Q: The target is a bacterial CdiA-CT RNase A domain-containing protein from Bacillaceae.

Target sequence: MPSKYRLSCLSSSFTDRATAEKVASKVLSNLNNKKAVAAWISNPQSKSKLVLSYEGAEVIGRGVKRDSTTVESMTNARIVLKKDGTGNYILTGYPN

Starting minibinder: QSFAALMFSEKAEHFSRHLKFIESKKEGGIIVKVFEDDDSSFALAYDKKKLFFLNFMGEKNKGMLDFALEIAKRQ

Computed backbone of the complex, before any changes:
């Protein structure tokens, strides 16, 4: 029973739109992330999605972490990019 | 206009343009929509009464609708 009902996915939301936009902007402007995106796009064998991480000190959202049933405040986030021809776009973002 | 309603509507439209819509369910004031791409499942949940929005990402074929409903009901 526990393994069948283990919460293997993340559910979360940002505090507000301004917070979500600020996090996305900081993630995408980061130099190491820009290098990761460039390498990912230029490699035709890479996966269709790229996950970029954000680590912060302030609460930016809330949700249920993997393997938990309790809603918690969250300071970290992920931005998910997806390939689109020779470019890419933000598919989604979420706190974690 | 609540942030939760805005985020649900905006993300649902965005996902509909980029992902395959799978199913939707309404239960007790909660709306869940489920989408998929090549290797992942996504859900958006909105509770009209409690004014919250959650989004979900996980593996395909692992009961995303039931999981999203369960989590949303617990809020």
């Amino acid at each position: 029973m526990p393994s069948k009902y283990r919460l293997s996915c993340l559910s979360s939301s940002f505090t507000d739109r301004a917070t979500a936009e600020k996090v996305a902007s900081k993630v995408l402007s980061n130099l190491n992330n820009k290098k990761a995106v460039a390498a990912w796009i230029s490699n035709p064998q890479s996966k269709s999605k790229l996950v970029l991480s954000y680590e912060g000190a302030e609460v930016i959202g809330r949700g249920v972490k993997r393997d938990s049933t309790t809603v918690e405040s969250m300071t970290n986030a992920r931005i998910v990019l997806k390939k689109d021809g020779t470019g890419n776009y933000i598919l989604t973002g979420y706190p974690n | 206009q609540s942030f939760a309603a805005l985020m649900f509507s905006e993300k649902a439209e965005h996902f509909s343009r980029h992902l395959k819509f799978i199913e939707s369910k309404k239960e007790g004031g909660i709306i869940v929509k489920v989408f998929e791409d090549d290797d992942s499942s996504f859900a958006l949940a909105y509770d009209k009464k409690k004014l919250f929005f959650l989004n979900f990402m996980g593996e395909k074929n692992k009961g995303m609708l039931d999981f999203a409903l369960e989590i949303a009901k617990r809020q």

All structures and binding changes here are computed predictions, not laboratory measurements.

What does the binder mutation Leu19Glu do?

A: Predicted affinity is lower than for the starting design. The binder's loop residue Leu19 rests against target Leu91, and with glutamate no reliable binding mode emerges. A charge probably suits that hydrophobic contact poorly.

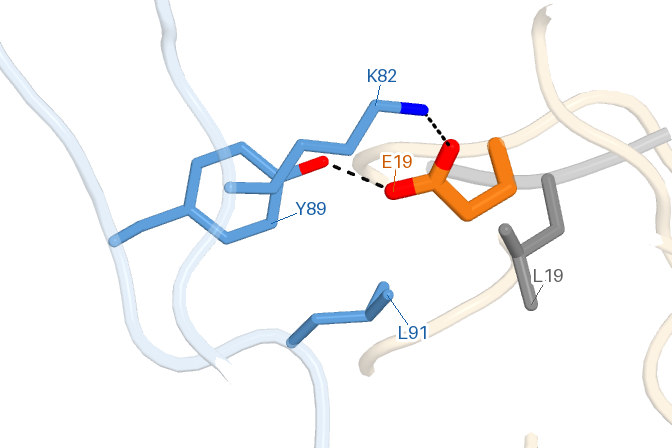
Leu19Glu near target Lys82, Tyr89 and Leu91, with the old side chain gray, the new one orange and target residues blue. Throughout, dashed lines are the polar contacts of just the one model drawn; some don't hold up in repeat predictions, and the text doesn't count them.

Q: What about Phe42Leu, Leu54Phe, Phe56Tyr and Met57Gln together?

A: Computed binding goes down. In the binder's strands, Phe42, Leu54 and Phe56 lie against target Leu91, Ser12 and Ser11 respectively, while Met57 only grazes the surface. The variant's placement is uncertain, and no single mutation can be blamed.

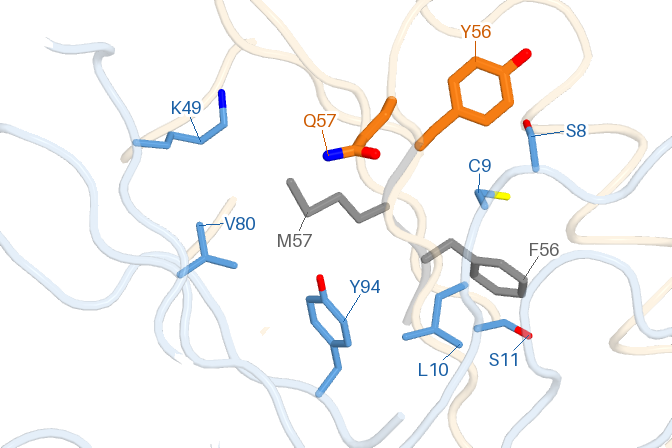
Met57Gln and Phe56Tyr overlaid on the earlier pose, near target Cys9, Ser11 and Tyr94.

Q: And His14Phe, Leu19Met, Phe53Arg and Arg74Glu?

A: This is a poorer predicted binder, with no dependable pose. His14, in the binder's first helix, hydrogen-bonds to the backbone of target Ile90 and Leu91. Phenylalanine cannot do that, which may be part of the cost.

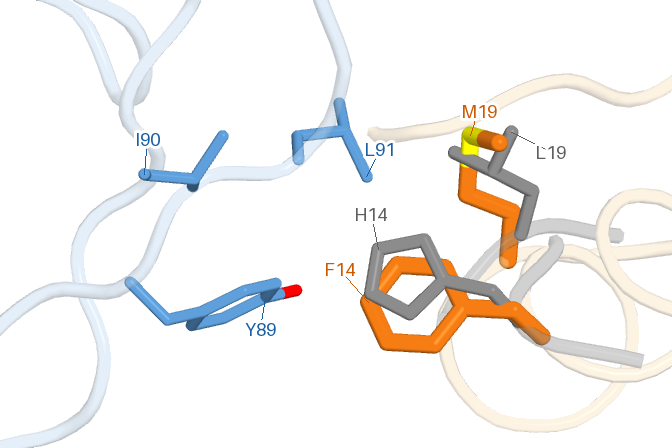
His14Phe and Leu19Met beside target Tyr89, Ile90 and Leu91.

Q: How does Phe15Val fare alone?

A: It is predicted to be damaging. Phe15, also in the first helix, presses on target Thr92. The variant cannot be placed reliably, perhaps because valine is too short to fill that space.

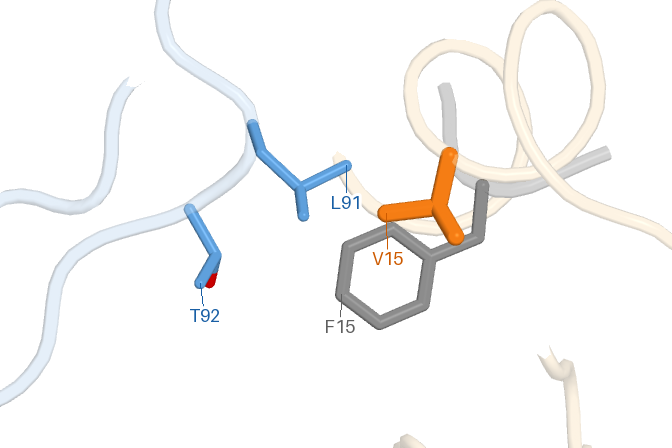
Phe15Val beside target Leu91 and Thr92.

Q: And Phe15Thr?

A: Predicted affinity is again lower, and the pose unresolved. Threonine and valine differ in polarity but are both small and branched, suggesting that the contact with target Thr92 benefits from the phenyl ring's reach.

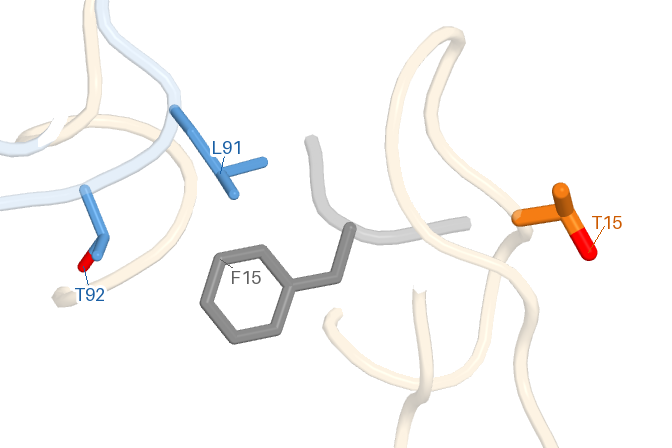
Phe15Thr overlaid on the earlier pose, beside target Leu91 and Thr92.

Q: What happens with Glu10Ile, Phe15Ser, Asp38Leu and Phe52Asp?

A: Computed binding goes down sharply, leaving no trustworthy pose. Besides losing the Phe15 ring, the binder gives up two acids that form salt bridges: Glu10 with target Arg17, and Asp38 with target Lys49 and Lys82. These losses may add up.

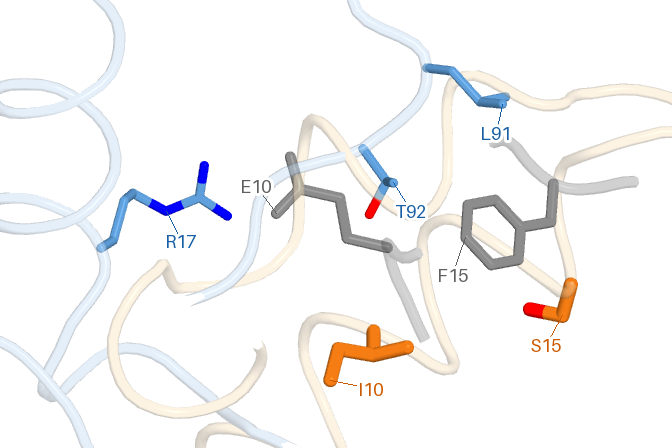
Phe15Ser and Glu10Ile overlaid on the earlier pose, with target Arg17, Leu91 and Thr92.

Q: What of Phe15Trp, Asp38Tyr, Phe67Leu and Arg74Glu?

A: Predicted affinity is far lower, and the new contacts are uncertain. The binder again loses Asp38's charge, along with the Phe67 ring that covers target Leu7 and Cys9. Tryptophan might also be too bulky against target Thr92.

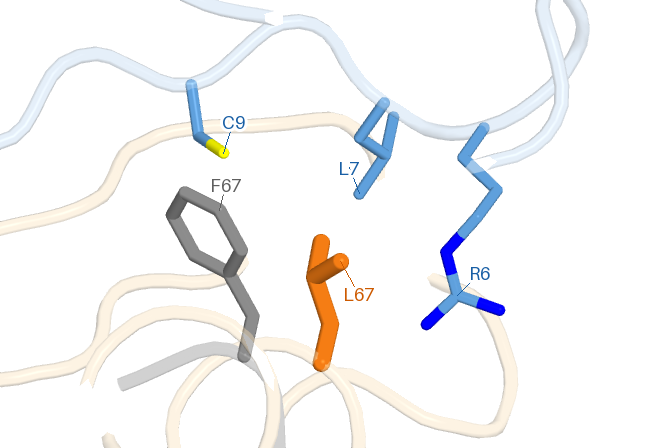
Phe67Leu near target Arg6, Leu7 and Cys9.

Q: And Phe42Arg, Leu54Lys, Met64Arg and Phe67Tyr?

A: The set is predicted to be very damaging, with no clear binding mode. Three hydrophobic side chains that touch target Leu91, Ser12 and Cys9 become positively charged. Burying those charges is probably costly, especially on a target face already bearing lysines.

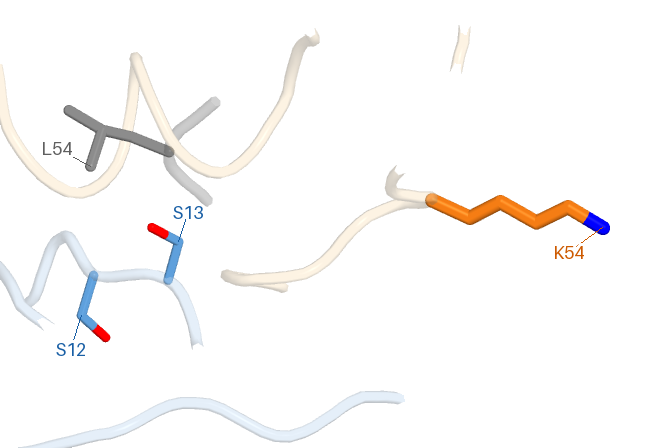
Leu54Lys overlaid on the earlier pose, beside target Ser12 and Ser13.

Q: What do Leu54His and Phe67Tyr do?

A: Computed binding goes up, making this variant the current lead. On the binder's fourth strand, His54 trades leucine's contact with target Ser12 for packing and a hydrogen bond at Ser11, so a polar ring may suit this serine-rich stretch. In the second helix, Tyr67 keeps the contact with target Cys9 but not Leu7. The binder also shifts, losing its Glu10 salt bridge to target Arg17, and neither mutation can take sole credit.

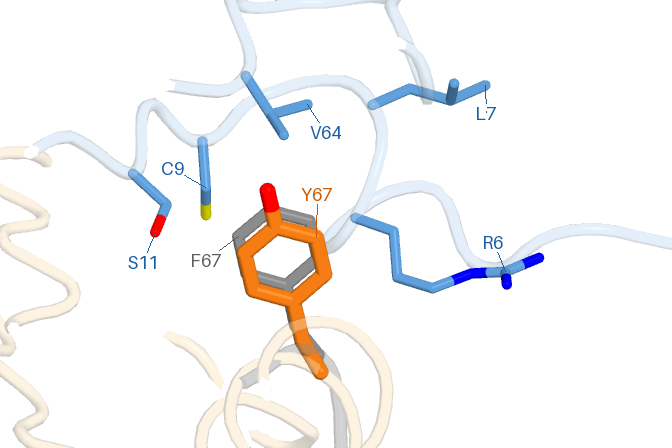
Phe67Tyr near target Leu7, Cys9, Ser11 and Val64.

Q: On that lead, what about Leu6Met, Met7Asn, Phe8Gln and Asp38Gln?

A: Predicted affinity is lower. In the lead, binder Met7 sits against target Thr92 and Gly93, and binder Phe8 against target Asp16 and Arg17. Their polar replacements make no lasting contact in the shifted pose, and Asp38Gln removes a salt bridge to target Lys49.

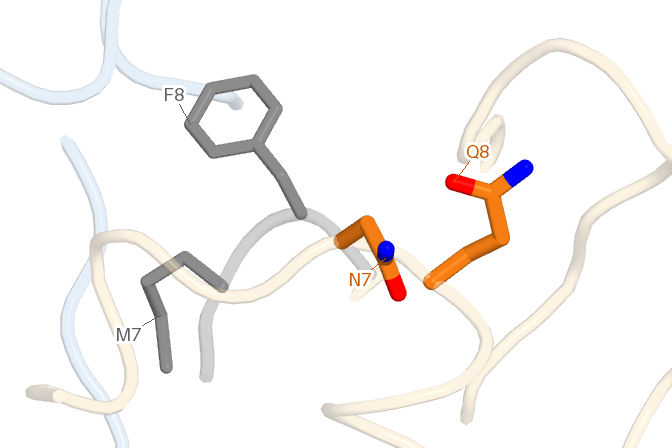
Phe8Gln and Met7Asn, with the old binder overlaid on the new pose.

Q: And Leu6Glu alone?

A: It is predicted to be advantageous and joins the current lead. Leu6, in the first helix, only brushes target Ile90, whereas glutamate forms a salt bridge with target Arg17. The binder also moves, bringing its Phe3 against target Thr15, Asp16 and Arg17, so the gain may reflect both charge pairing and repositioning.

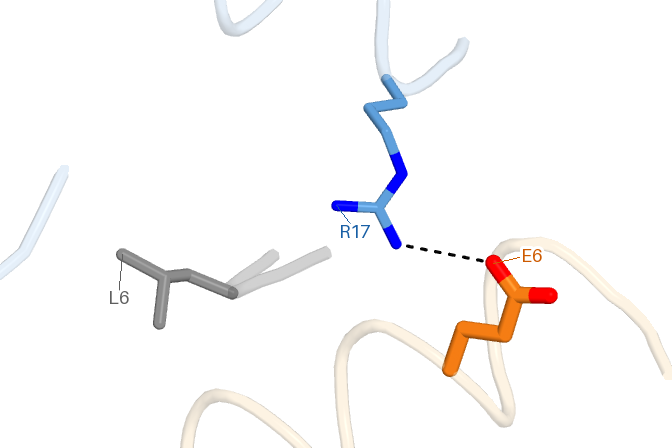
Leu6Glu beside target Arg17, with the old binder overlaid on the new pose.

Q: How about Glu6Gln, Asp37Gln, Phe56Tyr and Gly58Val?

A: That gives a much poorer predicted binder with no credible pose. Neutral glutamines cannot keep the salt bridges from binder Glu6 to target Arg17, or from binder Asp37 to target Lys49 and Lys82, which plausibly contributes.

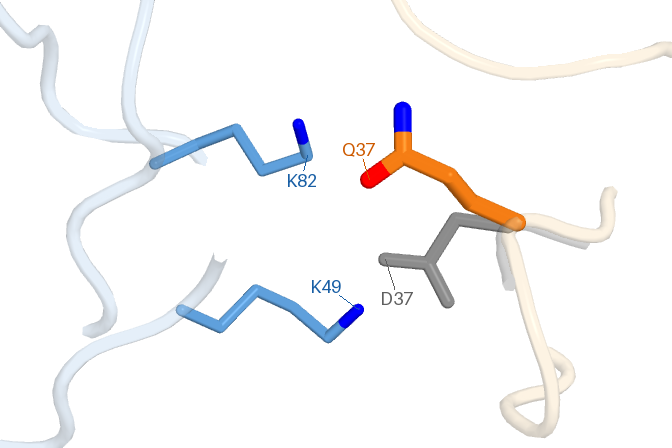
Asp37Gln beside target Lys49 and Lys82.

Q: What follows from Lys11Leu, Gly58Glu, Lys62Pro and Gly63Tyr?

A: Predicted affinity is higher, and all four enter the current lead. Their own contacts hardly explain it: Leu11 loses lysine's hydrogen bonds to target Thr92 and Gly93, Glu58 just skims target Val51, and loop positions 62 and 63 still make no stable contact. The effect may be indirect, since binder Phe52, Phe53 and Asn55 gain contacts with target Ser13, Ser11 and Leu10 respectively.

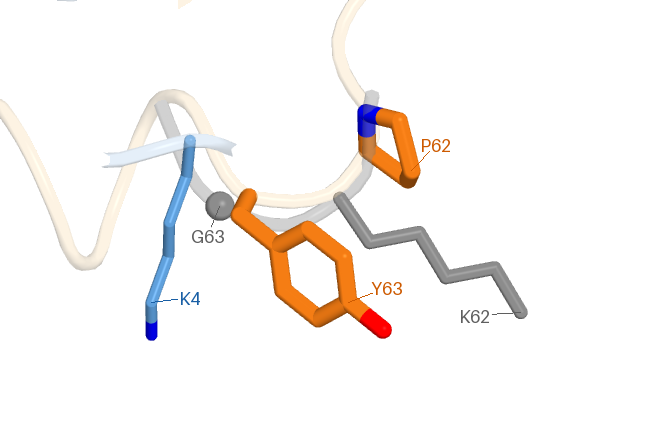
Gly63Tyr and Lys62Pro, with target Lys4.

Q: And Phe56Ile, Glu59Arg, Asn61Lys and Tyr63Thr?

A: Computed binding goes down steeply. In the lead, binder Phe56 nestles among target Lys49, Val80 and Tyr94, while isoleucine merely grazes target Leu10 in a shifted pose. The three loop positions have no steady contact before or after, so the lost ring is the likeliest cause, though added positive charge could matter.

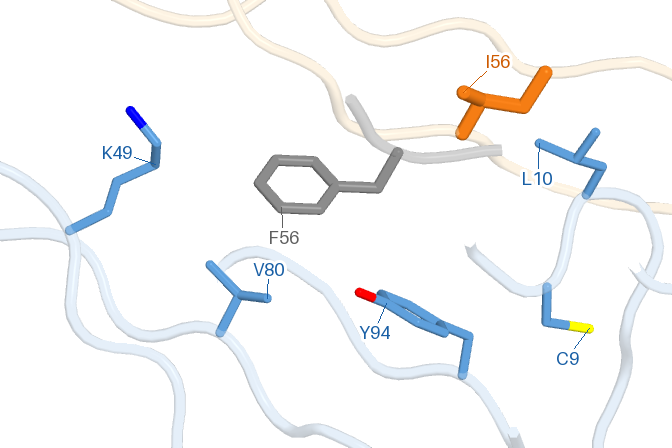
Phe56Ile with target Leu10, Lys49, Val80 and Tyr94.

Q: What about Glu10Gln, His18Tyr, Phe42Asp and His54Arg?

A: Predicted affinity is much lower, with no settled pose. All four original residues engage the target: Glu10 pairs with its Arg17, His18 hydrogen-bonds to its Tyr89, Phe42 covers its Lys49 and Leu91, and His54 now hydrogen-bonds to its Thr92 and leans on its Tyr94. Several anchors are probably disturbed at once.

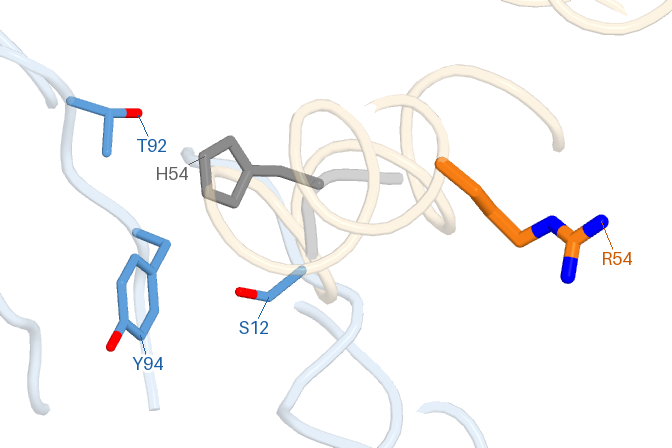
His54Arg overlaid on the earlier pose, near target Ser12, Thr92 and Tyr94.

Q: What does the reversion Glu58Gly do?

A: It yields a poorer predicted binder. The light touch on target Val51 disappears, as does the packing of binder Phe52 and Phe53 on target Ser13 and Ser11. This isolates a contribution from Glu58, perhaps because flexible glycine loosens the adjoining strand.

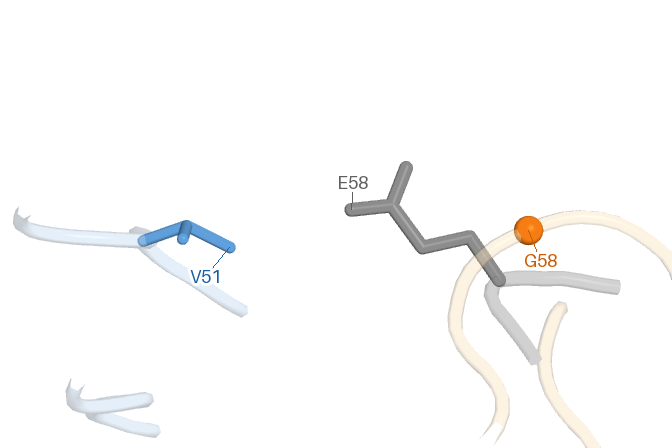
Glu58Gly near target Val51.

Q: And Phe3Lys, Ser40Asp, Phe52Leu and Gln75Trp?

A: Computed binding goes down. Binder Asp40 turns a hydrogen bond with target Lys49 into a salt bridge, and Trp75 trades target Val71 for Ser11, Ser12, Arg62 and Gly63. However, Lys3 loses phenylalanine's packing along target Phe14 through Arg17, which may outweigh those additions.

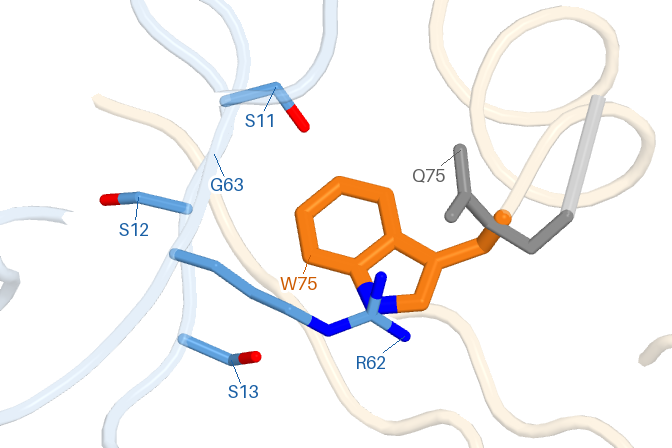
Gln75Trp near target Ser11, Ser12 and Arg62, with the old binder overlaid on the new pose.

Q: How do Glu6Leu, His54Leu, Tyr63Gly and Arg74Leu fare?

A: Together they are predicted to be highly damaging. Leu54 touches target Ser11 in a shifted pose but lacks histidine's contacts with target Ser12, Thr92 and Tyr94. That seems the main loss, because the other three positions, even Glu6, have little or no contact in the current lead.

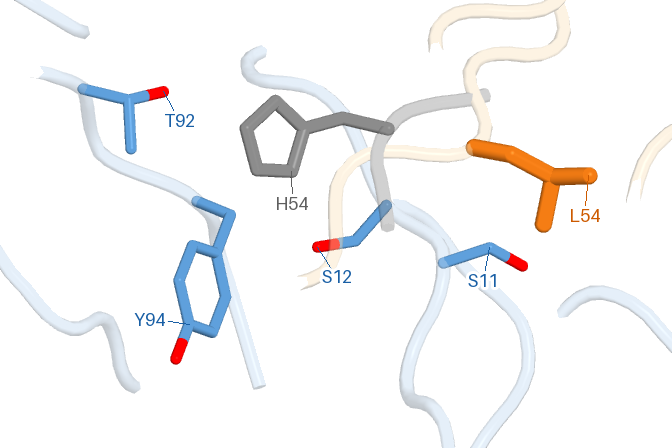
His54Leu with target Ser11, Ser12, Thr92 and Tyr94.

Q: And Lys48Pro?

A: It is predicted to be tolerated, with essentially unchanged binding, and is not carried forward. Neither residue makes steady target contact from this binder loop, which probably explains the indifference.

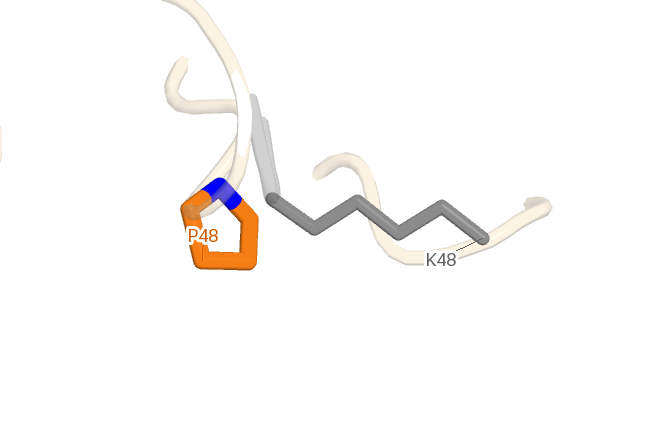
Lys48Pro, with the old binder overlaid on the new pose.

Q: Which design is best overall?

A: The one carrying Leu6Glu, Lys11Leu, Leu54His, Gly58Glu, Lys62Pro, Gly63Tyr and Phe67Tyr. It is a far better predicted binder than the start, with a confidently modelled interface.

Final sequence: QSFAAEMFSELAEHFSRHLKFIESKKEGGIIVKVFEDDDSSFALAYDKKKLFFHNFMEEKNPYMLDYALEIAKRQ

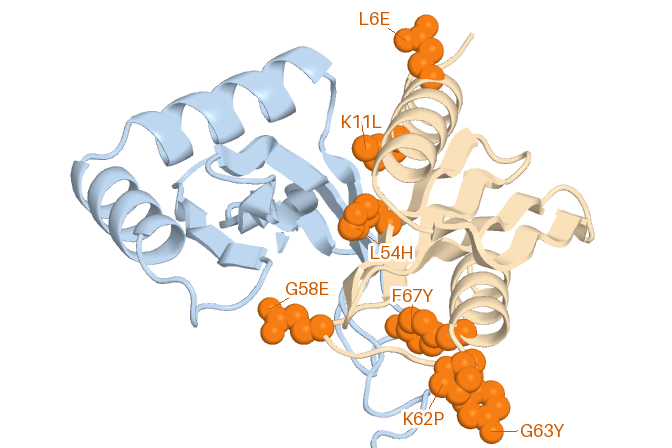
The final complex, with the target pale blue, the binder pale orange and mutated side chains as orange spheres.

Q: What does this target want from a binder?

A: The predictions favor acids facing its basic residues: binder Asp37, Asp38 and Asp39 around target Lys49, the first two also reaching Lys82, and binder Glu10 at target Arg17. They favor hydrophobic packing from binder Phe15, Leu19 and Phe42 around target Leu91, with Phe3 along target Phe14 through Arg17 and Phe56 against target Val80 and Tyr94. Histidines at binder positions 14, 18 and 54 supply hydrogen bonds, the last also pairing its backbone with target Ser12. In the binder's loop, glutamate is preferred to glycine at position 58.

They disfavor small side chains at binder position 15 and a negative charge at 19. Less certainly, since those mutations come in groups, they argue against neutralizing the interface acids, putting charges at hydrophobic contacts, or removing the rings of Phe3, His54 and Phe56.